The binder covered one face of a β-sheet in bacterial holo-[acyl-carrier-protein] synthase, a surface where hydrophobic side chains lie among small serines, bordered by the N-terminal tail and a short turn.

Target sequence: MALNSGIDVISITRIRNAARSARFLERVFTRGELDYAYSKRDPHRHLAGRFAAKEACLKALRGSNQGAVSFKDIEVVKRDGGRPAITLGPTAKELLGTKKAHLSISYSGDIALAFVSIA

The starting design was a 73-residue minibinder with a long acidic loop followed by two helices: DVVVVDVDDDDDEDEDEGKEGIFKTLVKKFVRAAKTIGKALAPDLSEEQKEEFKELVKEKLKELLEKLKELLQ

Predicted starting complex, target first:
């Protein structure tokens, strides 16, 4: 049983600047993620957390040689009880197989941190 | 499926402590997240796999420290 993990850190300010591009937002985030983030007082903090989570998850799935897995194939959603969860599209779910992924998102200052472990 | 084990609440405000405070806070939060994930995994892992997880966490901590140094310069 292979244990995999991924980690990513990103500047919230960098995400705020990139979010001026509708093309960036549309390529990276699902409609559900955008609707959620822009319902909050600091949308770019939430977008940065989602971006970091997507990157960490892609790294944990063993990265770039996995073909057509895109940022949208990994969605961070809210579940009942308010905790975020990752929902995987078909390509990412096939790569995950029967394993489970565990996600953490953390913030301090202008930094979002995500850690994903797959077992 | 994906299990979420630790997520900062947006309402939790850390004190603005500058770059050194951000560094220390994120390392602390990473260690907490790793411990929480390790506890969630423990029932399903052999002792050998638990040691593999600990080594994986040490590797990711080193990676985090390098990334934070670059990002907070």
């Amino acid at each position: 049983m292979a244990l995999n993990s991924g980690i990513d850190v990103i500047s919230i300010t960098r995400i705020r600047n990139a979010a001026r591009s509708a093309r960036f937002l549309e390529r990276v985030f699902t409609r559900g993620e955008l609707d959620y983030a822009y319902s909050k007082r600091d949308p770019h903090r939430h977008l940065a957390g989602r971006f970091a989570a997507k990157e960490a998850c892609l790294k944990a799935l063993r990265g770039s040689n996995q073909g057509a897995v895109s940022f949208k194939d990994i969605e961070v959603v809210k579940r009942d009880g308010g905790r975020p969860a990752i929902t995987l599209g078909p390509t990412a779910k096939e790569l995950l197989g029967t394993k489970k992924a565990h996600l953490s998102i953390s913030y301090s200052g202008d930094i979002a941190l995500a850690f994903v472990s797959i077992a | 499926d994906v299990v979420v084990v630790d997520v900062d609440d947006d309402d939790d405000e850390d004190e603005d402590e500058g770059k050194e405070g951000i560094f220390k806070t994120l390392v602390k939060k990473f260690v907490r997240a790793a411990k929480t994930i390790g506890k969630a995994l423990a029932p399903d892992l052999s002792e050998e796999q638990k040691e593999e997880f600990k080594e994986l966490v040490k590797e990711k901590l080193k990676e985090l420290l390098e990334k934070l140094k670059e990002l907070l310069q």

All structures and effects described here were computed, and none was measured in an experiment. Each step changed the parent sequence, meaning the best design up to that point.

With D12G, A40L and L56Y, the complex was predicted to be more loosely bound. In the second helix, L56 had rested on target L3, N4 and S5; tyrosine kept only L3, adding a hydrogen bond to its backbone. The other two positions had hardly met the target, so the ring's fit was the likeliest problem.

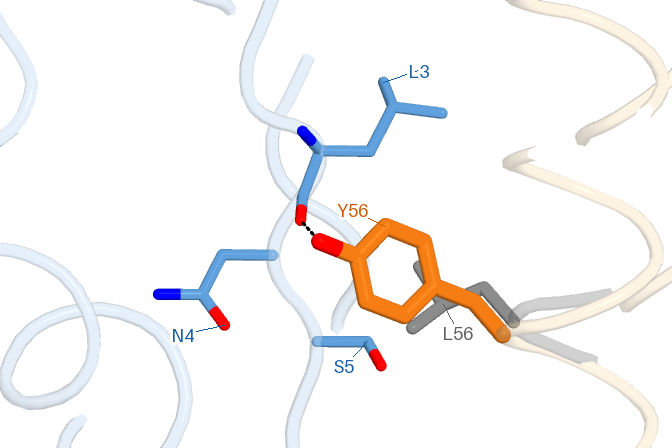
L56Y, with the old side chain gray, the new one orange, and target L3, N4 and S5 blue. Throughout, dashed lines are the polar contacts of just the one model drawn; the discussion ignores those that don't recur across predictions.

As for F30Y and E63H, the binder ended up with about the same predicted binding. Tyrosine in the first helix kept phenylalanine's contacts with target I7 and F115. Histidine in the second let go of I7, apparently at little cost.

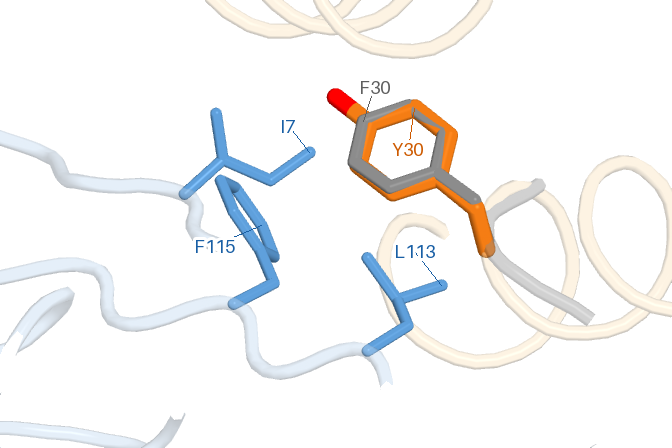
F30Y beside target I7, L113 and F115.

In models of the complex, the V5E, F53Y and K60R variant bound more favorably and became the parent sequence. In the second helix, arginine kept lysine's packing on target S5, I7 and F115, added G6, and hydrogen-bonded to S5, while Y53 only brushed the surface. The loop, now carrying E5, lost backbone hydrogen bonds to target A101 and L103, though binder D8 gained a salt bridge to target K78. Arginine's flat, polar tip plausibly suited its patch, but no change was tested alone.

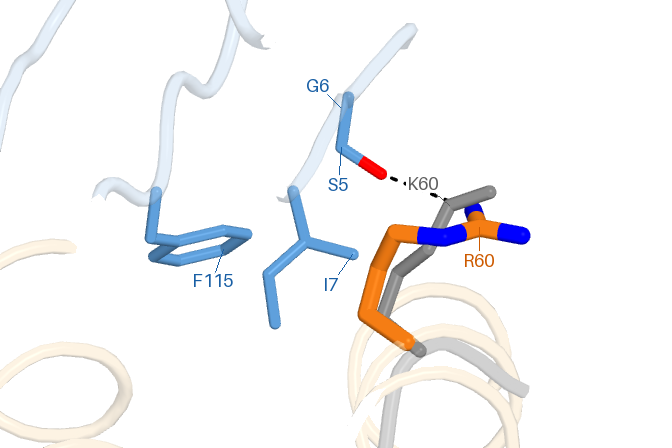
K60R against target S5, G6, I7 and F115.

In the next step, D10V and E63D were predicted to leave binding unchanged. Loop position 10 only grazed the target with either residue, and the shorter aspartate at 63 mostly withdrew from target I7, again suggesting a dispensable contact.

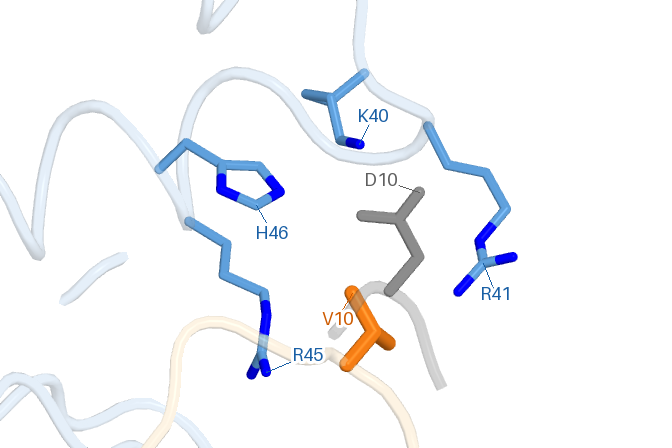
D10V near target K40, R41, R45 and H46.

The V2D and L41I variant's engagement with the target was expected to intensify, and both changes were carried forward. V2 had by then only skimmed target A101, whereas D2 made a backbone hydrogen bond to target R83. In the first helix, I41 covered target H102 and A119 as leucine had. The new bond or a snugger isoleucine may have helped, despite the loss of binder D8's salt bridge.

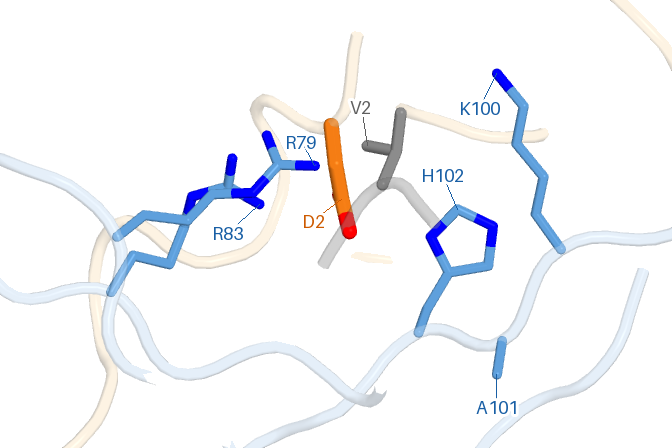
V2D among target R79, R83, K100, A101 and H102.

I'd call D9L with D14L neutral for predicted binding. Position 9 still just grazed target Y107, and position 14 lost a faint touch on target S108 and G109. Neither loop leucine found a surface to bury itself against.

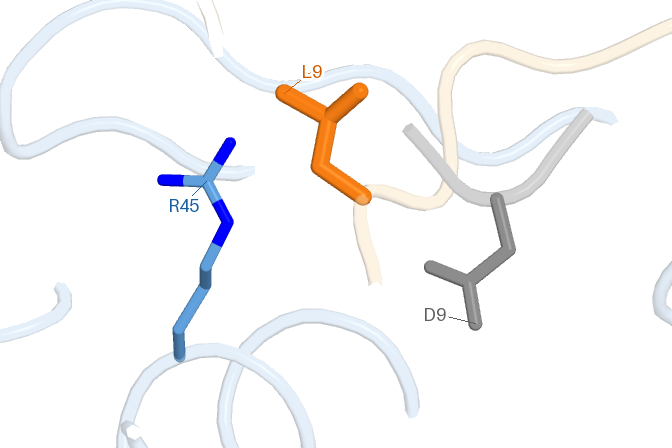
D9L near target R45, with the old binder laid onto the new pose.

With I41Q, Q49K and R60Y, the modelled complex seemed more loosely bound. Glutamine kept isoleucine's partners and hydrogen-bonded to target S117, tyrosine bonded to target S5 and reached F115, and position 49 lost only glancing contacts. However, the pose shifted and binder L56 came off target N4. Extra hydrogen bonds evidently did not guarantee a better fit.

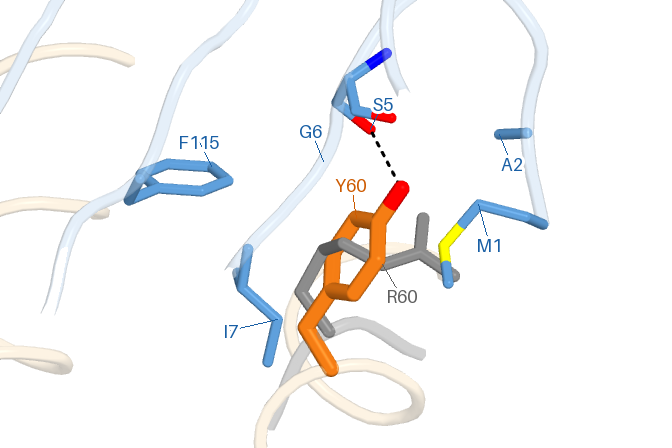
R60Y with target M1, A2, S5, G6, I7 and F115.

As for D2Y, D6Y and I37A, predicted binding ended up worse. Y2 traded the bond to target R83 for packing on V77, R79 and T87, and Y6 gained a backbone bond to target L103. In the first helix, alanine scarcely reached target H102 and F115, which I37 had covered. That lost hydrophobic bulk, or the lost R83 bond, may have outweighed the gains.

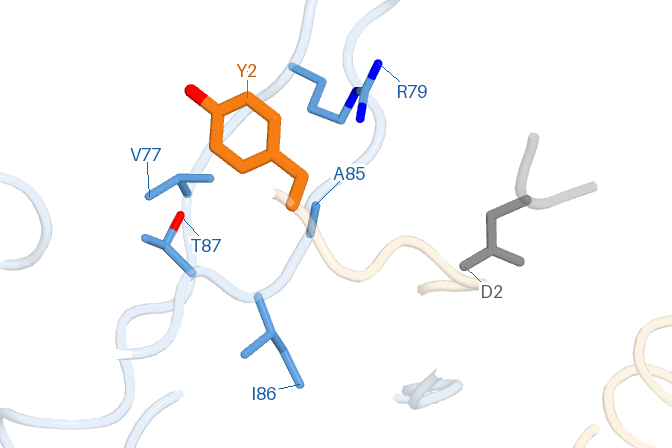
D2Y near target V77, R79 and T87, with the old binder laid onto the new pose.

The D11P, D14A and A33G variant was computed to bind as favorably as the parent sequence. The two loop positions had little or no contact to lose, and position 33 in the first helix brushed target S104 both before and after.

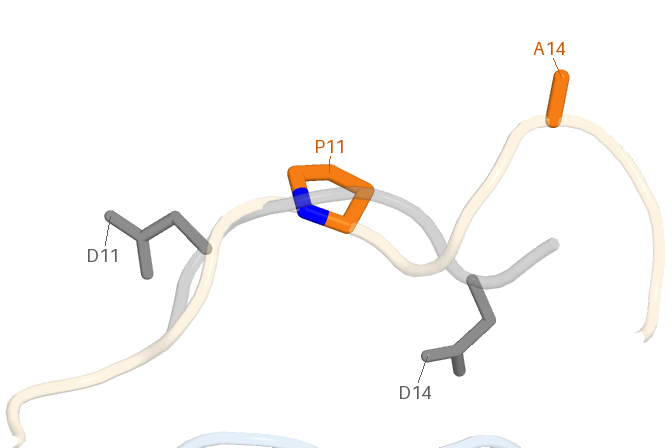
D11P and D14A, with the old binder laid onto the new pose and no target residue close enough to draw.

E17M and G21P were predicted to make no real difference to binding. The pose shifted, but neither position, one in the loop and one in the first helix, held a steady contact in either design.

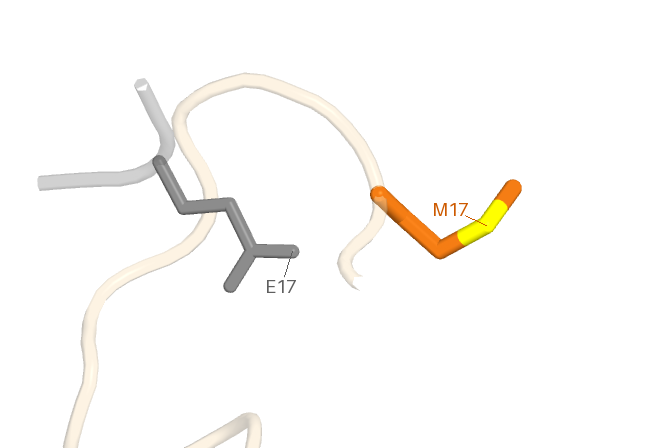
E17M, with the old binder overlaid on the new pose and no target residue within drawing range.

For E5D, E13K and R60K, modelled engagement remained steady. The loop changes involved faint contacts at most. Lysine still lay across target S5 and I7 but gave up G6 and the S5 hydrogen bond, which cautioned against crediting arginine alone for the earlier gain.

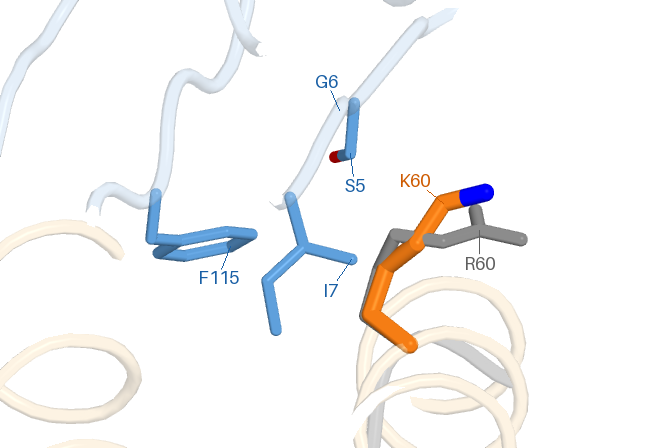
R60K against target S5, G6, I7 and F115.

I'd call D9Y, I37D and R60H a losing combination for predicted binding. Y9 stayed peripheral. Aspartate left target H102 and bonded to S117, placing a charge against hydrophobic F115, where shedding water was probably costly. Histidine kept arginine's contacts, but binder E52 and L56 lost their packing on target L3 and N4, respectively.

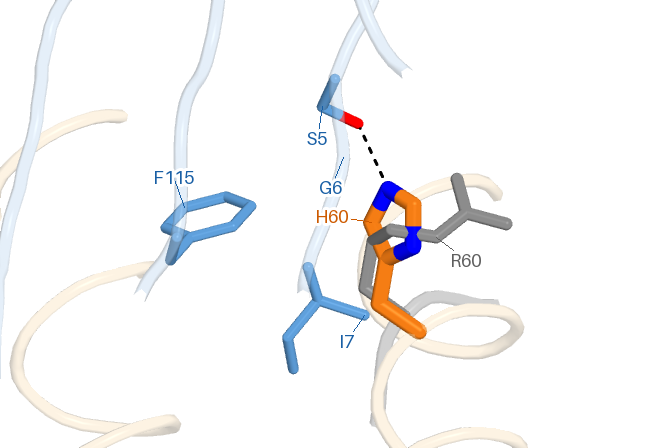
R60H against target S5, G6, I7 and F115.

With D8S, I22T and E63A, the complex looked more loosely bound in the prediction. S8 gained a hydrogen bond to target S104, while A63 left target I7, a loss tolerated earlier. In the first helix, I22 had covered target S108 and G109; the smaller, more polar threonine sat on S108 and I111 instead, making it a reasonable suspect.

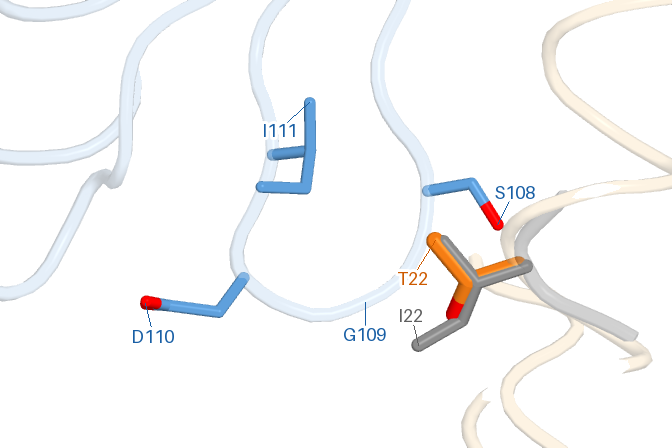
I22T at target S108, G109, D110 and I111.

As for K35R and L71M, the binder was expected to bind about as well as before. Position 35 stayed off the target. Near the end of the second helix, methionine kept target V9 and I111 and added I10 and S11, but the wider reach brought no evident benefit.

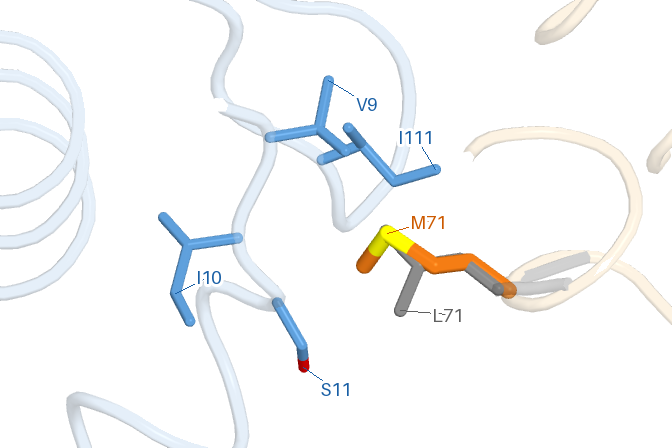
L71M beside target V9, I10, S11 and I111.

In models of the complex, the D14K, A33L and E63K variant bound far less favorably than the parent sequence. Neither lysine held a steady contact. Leucine pressed on target S104 and L113 where alanine had merely brushed S104, and binder L26 and R60 lost target Y107 and G6, respectively. Since glycine had been tolerated at 33, crowding was a plausible cause, though the two charge reversals could also have contributed.

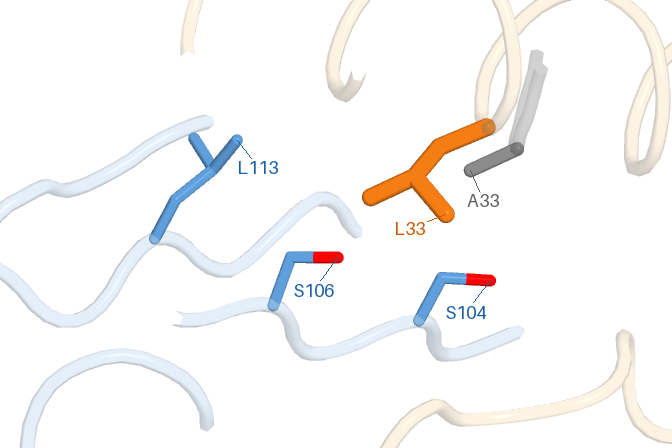
A33L against target S104, S106 and L113.

R60Y with L72I was predicted to weaken binding. Tyrosine added target F115 and bonded to the backbone of S5 instead of its side chain, while I72, at the end of the second helix, lost leucine's contact with target I111. Binder L56 slipped off target N4, as it had whenever position 60 carried a ring, hinting that rings there disturbed the helix's seating.

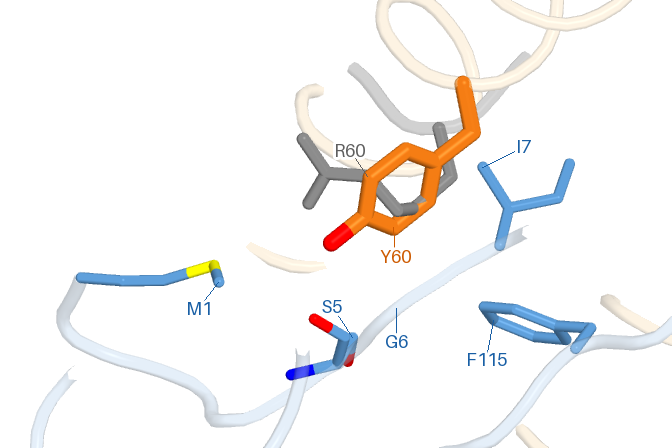
R60Y with target M1, S5, G6, I7 and F115.

The best design overall carried V2D, V5E, L41I, F53Y and K60R. It was predicted to bind better than the start, with a confidently modelled interface.

Final sequence: DDVVEDVDDDDDEDEDEGKEGIFKTLVKKFVRAAKTIGKAIAPDLSEEQKEEYKELVKERLKELLEKLKELLQ

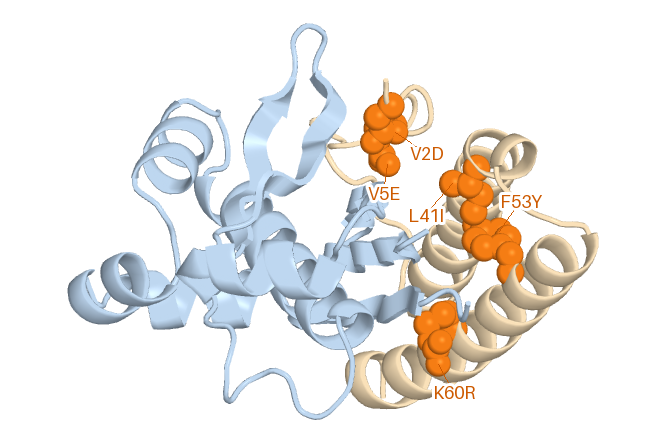
The whole final complex, with the target pale blue, the binder pale orange, and side chains that differ from the start as orange spheres.

For this target, the predictions favored two helices laying mostly hydrophobic side chains across the sheet. In the first, binder I22 and L26 covered the turn around target S108, F30 and I37 met target F115, and I41 met target H102 and A119. In the second, L56 lay on target L3 and N4, L64 on target I7 and L113, and L71 and L72 on target I111. Position 60 did best with a long, flexible, positive side chain over target S5 and I7, and position 33 with a small one. Aspartate at 2, beside target R83, belonged to a favored pair of changes, while much of the remaining loop tolerated substitution.

The predictions argued against rings at 56 or 60, bulk at 33, a tiny or charged residue at 37, polar replacements at 22 or 41, and isoleucine at 72. Each of those came with other changes, so each remains an inference.